# Binder substitutions against Puccinia graminis phosphoglycerate mutase

The target is 2,3-diphosphoglycerate-dependent phosphoglycerate mutase from Puccinia graminis f. sp. tritici.

Target sequence: MNTGETHAQIVLMRHGESEANEKRLFSWPAVPLTKKGCDEVESAATTLKGHRIAFDRAYTSGFKRAQDSLTITLETLGYAKSNIPIKKAPELNTRTFGEWTGRPYAEARATLGSENVNHWFGIDYKIFPDVPPRGGETLEDCDKRAQAYYTQEIHRKVLAGEKILVVASRNPI

Starting minibinder: MSLESLIRPLLAGVVRAFRVYRPVPSDDDGRLIEIEFSAKDSPGKRVRVIIMPNKSMSPEERRRLIDFLEREIERVRREQER

In silico complex, binder last:
């Protein structure tokens, strides 16, 4: 065990299942969590509590599903509303799907081909070429804005030894 | 849309600043993946990066994520050597 040493810490945590995920629709900014999604987040937060992981500051995206997941996490960990600073950063949003927002995955697959749509959910854009939907972003665009945000807003807190929670992005699929 | 796409830019920021890596996936219960870094200026000062999925990952999912993290750390290191 690394007892007695001072650590800065960054925890990266997924938002819970949303109604768009459940219905296999491309997500929109205000899509709510499902009951299962809320339960998933509570379970993850309980695991953090069991490991005695605590936080000085939290960041989340501009999307409701991530913000609500952060709220559930902090409540489960026993934080009052104003115990720690919270920053809602659109720069940490997941990629957007433009014209496909709110529409079924199946419709996009029928129109564009399953292989092309599958690349939108891939984890490595260097292996899977990413042609963004009209009005949407590439994964590289998302990476650039999130990297800039880390450099400009988060990095100094890490250097100061803060324990940071970031609640954003993906259910498993 | 994936956790990994958000991991890449945040991890790159850490890797650029701390450049000493001890990747230690220390999670015994399958819920956490932990990577530990040391500060260049203060080697006793540590940064823990913890990836917390909503539920336990299968061994295959965990291996794929660890492989991805290792590739990204190495990629950023090579970029800094140029």
């Amino acid at each position: 065990m690394n007892t007695g040493e001072t650590h800065a810490q960054i925890v990266l945590m997924r938002h819970g299942e949303s109604e768009a995920n459940e219905k296999r629709l491309f997500s929109w900014p205000a899509v709510p969590l499902t009951k299962k999604g809320c339960d998933e987040v509570e379970s993850a937060a309980t695991t953090l509590k069991g490991h005695r992981i605590a936080f000085d500051r939290a960041y989340t995206s501009g999307f409701k599903r991530a913000q609500d997941s952060l709220t559930i996490t902090l409540e489960t960990l026993g934080y009052a509303k104003s115990n720690i600073p919270i920053k809602k950063a659109p720069e940490l949003n997941t990629r957007t799907f433009g014209e496909w927002t709110g529409r079924p995955y199946a419709e996009a697959r029928a129109t564009l081909g399953s292989e092309n749509v599958n690349h939108w959910f891939g984890i490595d854009y260097k292996i899977f070429p990413d042609v963004p939907p009209r009005g949407g972003e590439t994964l590289e665009d998302c990476d650039k804005r999130a990297q800039a945000y880390y450099t400009q807003e988060i990095h100094r807190k890490v250097l100061a030894g803060e324990k940071i929670l970031v609640v954003a992005s993906r259910n498993p699929i | 849309m994936s956790l990994e796409s958000l991991i890449r830019p945040l991890l790159a920021g850490v890797v650029r600043a701390f450049r000493v890596y001890r990747p230690v996936p220390s999670d015994d219960d399958g819920r956490l993946i932990e990577i530990e870094f040391s500060a260049k200026d203060s080697p006793g000062k540590r940064v823990r990066v913890i990836i917390m999925p909503n539920k336990s990952m299968s061994p295959e999912e965990r291996r794929r994520l660890i492989d991805f993290l290792e590739r990204e750390i190495e990629r950023v290191r090579r970029e800094q050597e140029r």

Every structure and effect described here is a computer prediction, not a measurement.

## p.Ser5Gln, p.Lys45Arg, p.Pro53Leu

How does this mutant compare with the starting binder?

It is about as likely to bind, by the model. In the binder's first helix, Gln5 reaches target Ile123, but Arg45 loses the lysine's hydrogen bond to the backbone of target Leu159. Gain and loss may cancel.

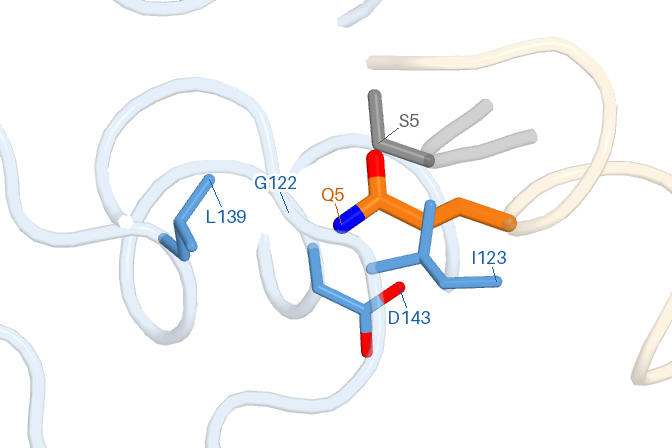
Binder p.Ser5Gln near target Ile123 and Asp143, with the old side chain gray, the new one orange and target residues blue. Here and below, any dashes link polar atoms that lie close in one sampled model; some don't hold up in repeat predictions, and the text doesn't count them.

## p.Glu4Arg, p.Arg48Gln, p.Ile51Met

What do these substitutions do to the parent sequence?

They are expected to make a weaker binder. Gln48 keeps the backbone bonds pairing the binder's third strand with the target, but loses arginine's contact with target His7. Binder Arg46 also loses its salt bridge to target Glu5. The other substituted positions keep their partners.

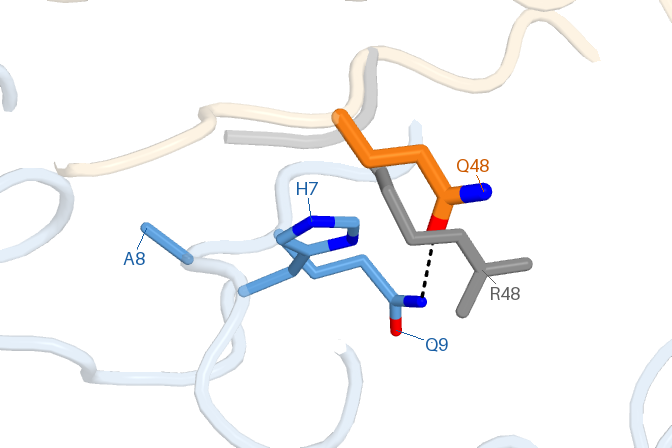
Binder p.Arg48Gln beside target His7, Ala8 and Gln9.

## p.Arg8Tyr, p.Val49Thr, p.Met52Phe

What happens with two new aromatic rings and a threonine?

Binding becomes less likely, by the model. Uncharged Tyr8 gives up arginine's salt bridge to target Asp143. Phe52 loses methionine's contacts with target Met13 and Leu48, and Thr49's closer contact with target Ile10 apparently cannot compensate.

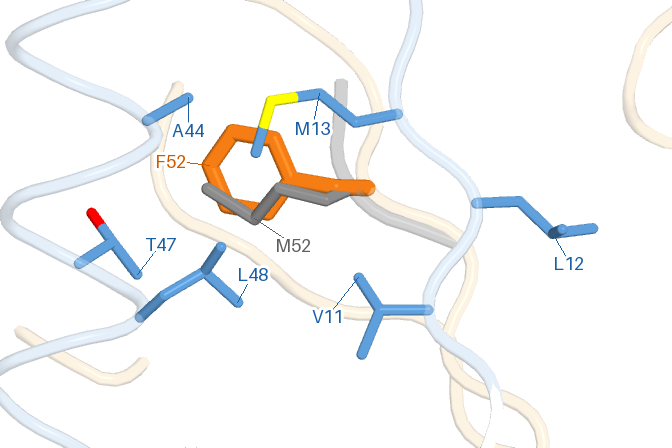
Binder p.Met52Phe among target Met13, Ala44, Thr47 and Leu48.

## p.Leu3Tyr, p.Leu32Phe

How does exchanging these leucines for aromatics turn out?

The mutant is expected to be a stronger binder and becomes the parent sequence. Tyr3 rests against target Arg14, which leucine only grazed. In a binder loop, Phe32 adds target Thr47 and Ile53 to the existing His51 contact. The broader rings probably cover more surface.

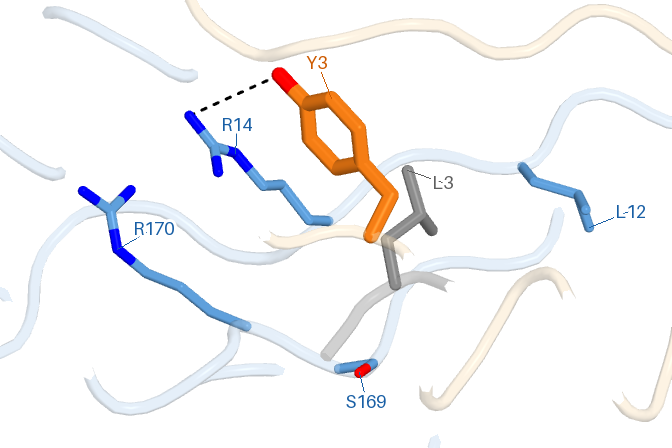
Binder p.Leu3Tyr near target Leu12, Arg14 and Ser169.

## p.Arg16His, p.Phe32Leu

What follows when position 32 reverts and helix position 16 becomes histidine?

The model makes binding less likely. Shorter His16 loses arginine's hydrogen bond to target Gln147, Leu32 lets go of target Ile53, and the binder repositions. Either loss could contribute.

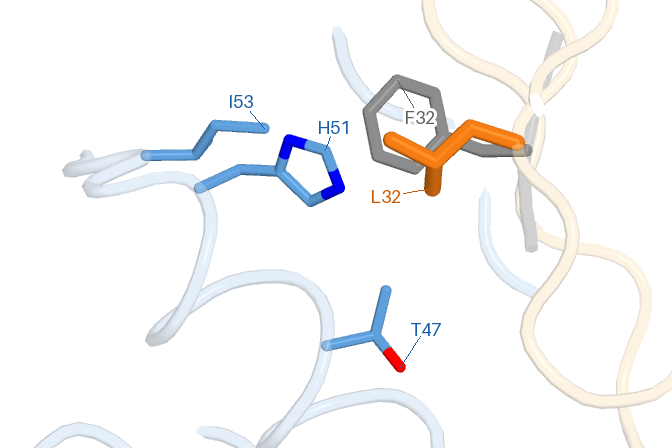
Binder p.Phe32Leu beside target Thr47, His51 and Ile53.

## p.Arg22Met, p.Met52Phe

How does Phe52 fare alongside a loop substitution?

A weaker binder is expected. Position 22 has no lasting target contact either way, and Phe52 keeps methionine's partners this time. However, the binder moves, and its Leu6 leaves target Ala168 and Ser169. The rigid ring may fit less easily than flexible methionine.

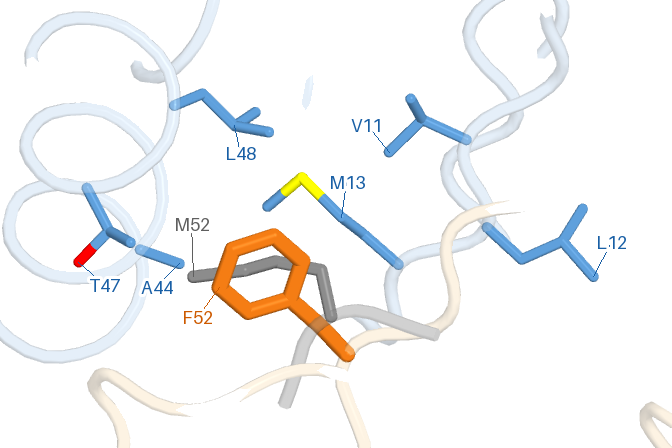
Binder p.Met52Phe with target Met13, Ala44, Thr47 and Leu48.

## p.Glu4Pro, p.Ile7Glu, p.Glu36Ala

What comes of removing two glutamates and introducing another?

This mutant is less likely to bind, by the model, although Glu7 forms a salt bridge with target Arg14 and Pro4 meets target Asn171. Ala36 drops only a faint contact. Binder Asn54 loses its contact with target Arg14, and placing a charge against target Leu12 may be costly.

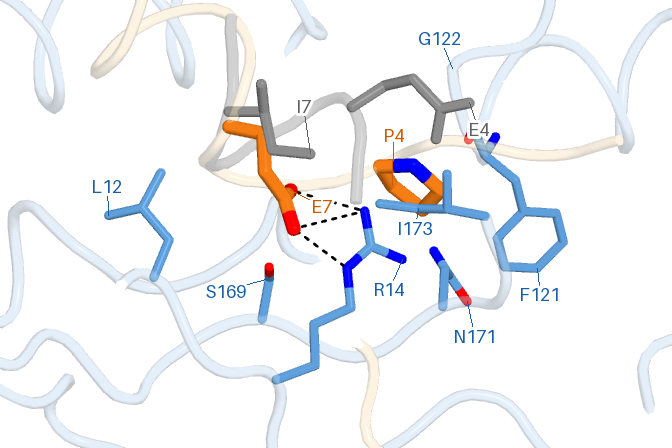
Binder p.Glu4Pro and p.Ile7Glu near target Leu12, Arg14 and Asn171, with the old binder overlaid on the new pose.

## p.Gly13Leu, p.Arg16Tyr, p.Asn54Asp

How do two helix substitutions combine with an acidic loop residue?

They are expected to give a weaker binder, which also sits differently. Leu13 contacts target Tyr150, but binder Val14 loses that ring, and Tyr16 forfeits the hydrogen bond to target Gln147. Asp54 pairs with target Arg14 while approaching the like charge of target Glu40.

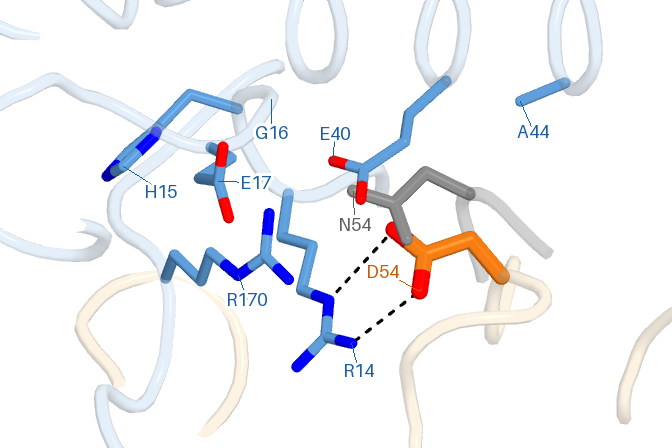
Binder p.Asn54Asp near target Arg14, His15 and Glu40.

## p.Asp28Glu, p.Met52Ile, p.Asn54Glu

Where do these substitutions leave the binder?

Its modelled likelihood of binding is essentially unchanged, so the parent sequence stays. Glu54 forms salt bridges with target Arg14 and Arg170, and Ile52 keeps methionine's partners. Glu28 loses the hydrogen bond to target His51, perhaps offsetting a gain.

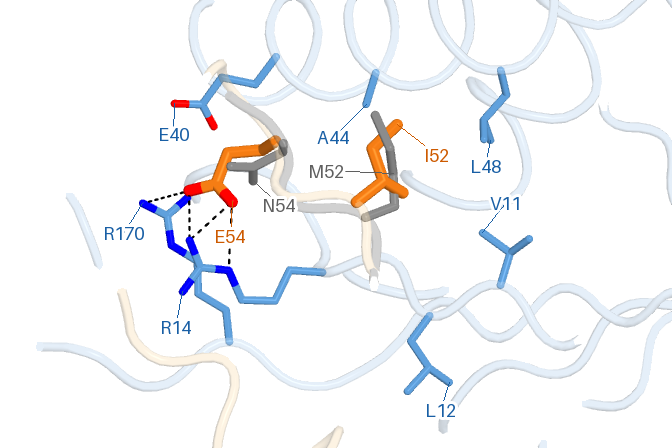
Binder p.Met52Ile and p.Asn54Glu near target Arg14, Leu48 and Arg170.

## p.Ile7Trp, p.Ile50Leu

What is the effect of replacing these isoleucines?

The expected binding strength hardly moves, and neither substitution is kept. Bulky Trp7 lies against target Leu12 and Arg14, while binder Ile51 loses touch with that leucine. Leu50 preserves the strand pairing and its contact with target Val11, but leaves target Gln9.

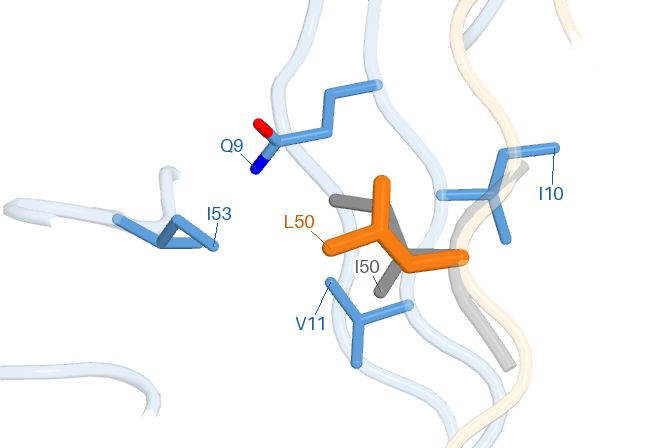
Binder p.Ile50Leu beside target Gln9, Ile10 and Val11.

## p.Arg22Leu, p.Arg48Trp, p.Ile50Val

How does the binder respond to losing two arginines and shortening position 50?

It is expected to be a much weaker binder. Trp48 engages target Met1 and His7 but loses the hydrogen bond to target Gln9, which Val50 also leaves. Leu22 stays off the interface. The binder settles differently, possibly to accommodate tryptophan, though no substitution is isolated.

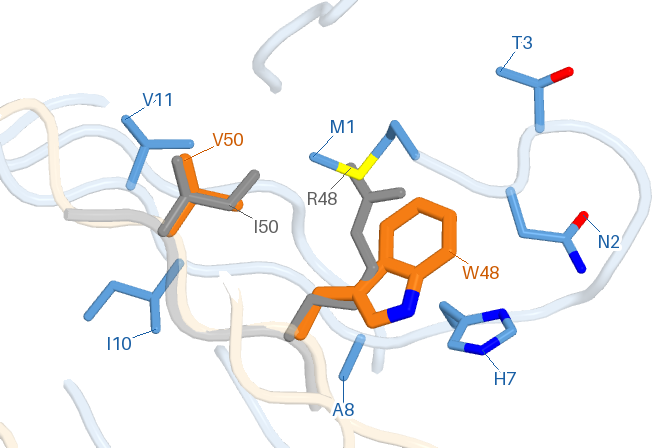
Binder p.Arg48Trp and p.Ile50Val near target Met1, His7 and Val11.

## p.Gly13Ala, p.Asn54Glu

What does Glu54 do when paired with alanine at position 13?

The mutant is more likely to bind, by the model, and both substitutions enter the parent sequence. Ala13 contacts target Gln147 and Tyr150 with a methyl group that glycine lacks, and alanine generally favors helices. Glu54 again bridges target Arg14 and Arg170, plausibly outweighing repulsion from target Glu40.

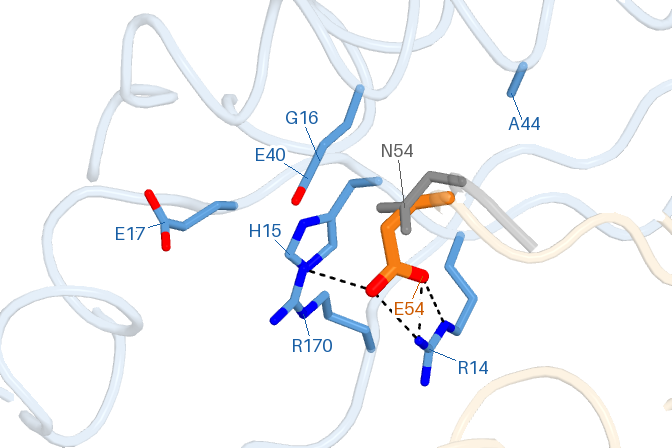
Binder p.Asn54Glu near target Arg14, Glu40 and Arg170.

## p.Ser5Gly, p.Leu6His

How do these neighboring helix substitutions fare?

The model finds binding about as likely as before, and the parent sequence stands. His6 forms hydrogen bonds with target Ser169, while Gly5 loses serine's hydrogen bond to target Asn171. This may be an even trade.

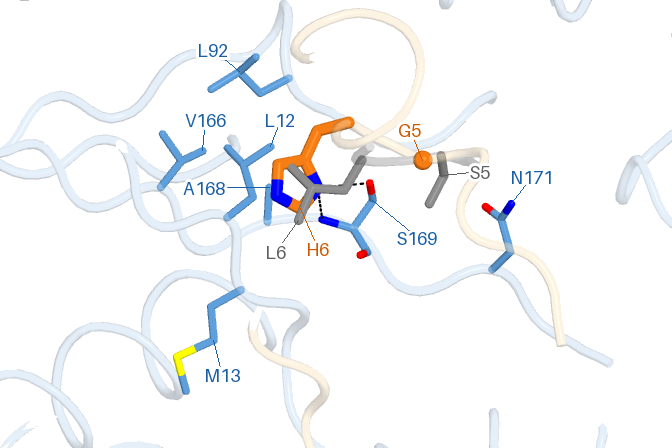
Binder p.Ser5Gly and p.Leu6His near target Ala168, Ser169 and Asn171.

## p.Ala12Arg, p.Ala17Ser, p.Val47Leu

What results from replacing two helix alanines and a strand valine?

A stronger binder is expected, and this mutant becomes the parent sequence. Leu47 keeps target Ala8 and Val158 and exchanges target Ile10 for Gln9. As the binder readjusts, its Leu10 picks up target Ile10. Arg12 and Ser17 make little or no contact, so the source of the gain is unclear.

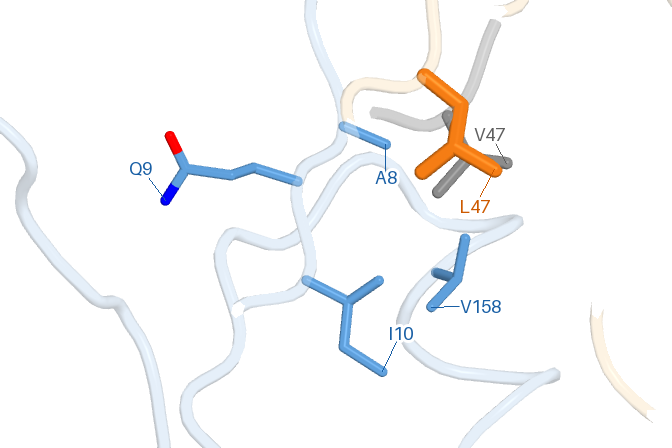
Binder p.Val47Leu among target Ala8, Gln9, Ile10 and Val158.

## p.Leu6His, p.Pro9Ala

How does His6 perform with the nearby proline replaced?

Expected binding stays level, so the parent sequence is retained. His6 hydrogen-bonds to target Tyr150 and Ser169, and Ala9 adds a backbone hydrogen bond to target Gln147. These bonds may only repay the cost of burying polar groups.

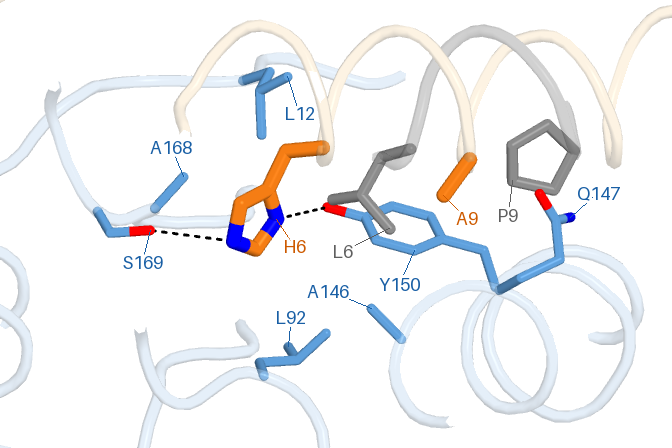
Binder p.Leu6His and p.Pro9Ala near target Gln147, Tyr150 and Ser169.

## p.Arg48Lys, p.Glu54Asp

What happens when both substitutions conserve charge?

The mutant is less likely to bind, by the model. Lys48 preserves the backbone pairing, but Asp54, a carbon shorter than glutamate, bridges to target Arg14 and no longer to Arg170. The binder also changes position.

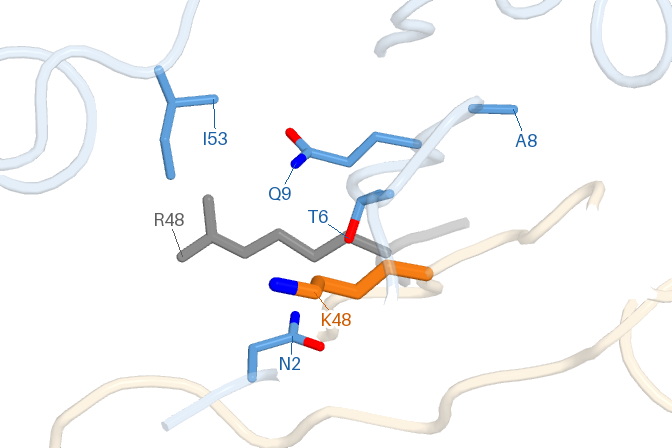
Binder p.Arg48Lys near target Thr6, Ala8 and Gln9.

## p.Gly44Ala, p.Glu54Asp

How does Asp54 fare with Arg48 left in place?

This mutant is expected to be a weaker binder. Ala44 loses only glycine's marginal contact with target Glu5, while Asp54 again misses target Arg170. That repeated loss suggests that reach matters as well as charge.

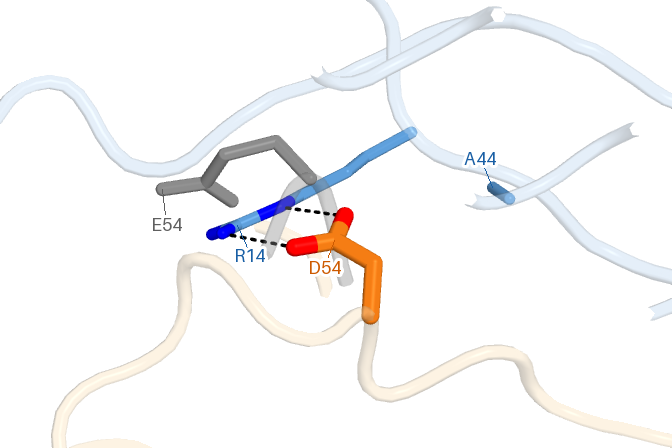
Binder p.Glu54Asp near target Arg14 and Ala44, with the old binder overlaid on the new pose.

## What the target wants from a binder

The best design carries p.Leu3Tyr, p.Ala12Arg, p.Gly13Ala, p.Ala17Ser, p.Leu32Phe, p.Val47Leu and p.Asn54Glu. It is expected to be a much stronger binder than the starting sequence, with a confidently predicted interface.

Final sequence: MSYESLIRPLLRAVVRSFRVYRPVPSDDDGRFIEIEFSAKDSPGKRLRVIIMPEKSMSPEERRRLIDFLEREIERVRREQER

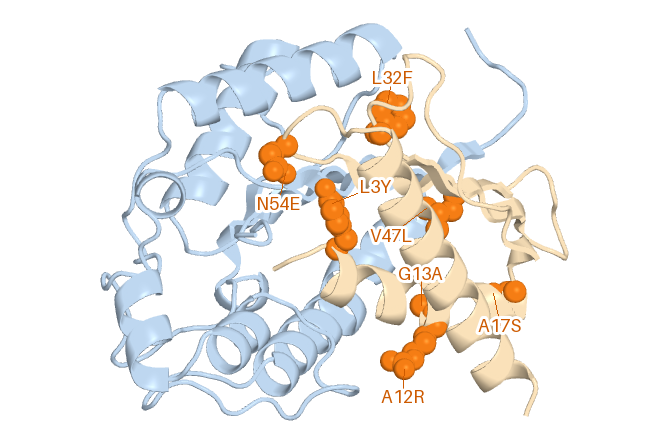
The final complex, with the target pale blue, the binder pale orange and side chains that differ from the start as orange spheres.

The predictions favor a binder strand, residues 46 to 52, whose backbone pairs with the target from Ala8 to Arg14. Along it, they favor aliphatic side chains at 47 and 50, arginine at 48, and methionine or possibly isoleucine at 52, facing target Met13 and Leu48. Glutamate at binder position 54 reaches both target Arg14 and Arg170.

Around this strand, they favor aromatic binder residues at 3, against target Arg14, and at 32, against target Thr47 and His51. Hydrophobic helix residues at 6, 7 and 10 cover target Ile10, Leu12 and Tyr150, with small alanine at 13 nearby.

The predictions argue against phenylalanine at binder position 52, aspartate at 54, and replacing Arg16 or Arg48. Each of these changes comes with other substitutions, so their individual costs remain inferences.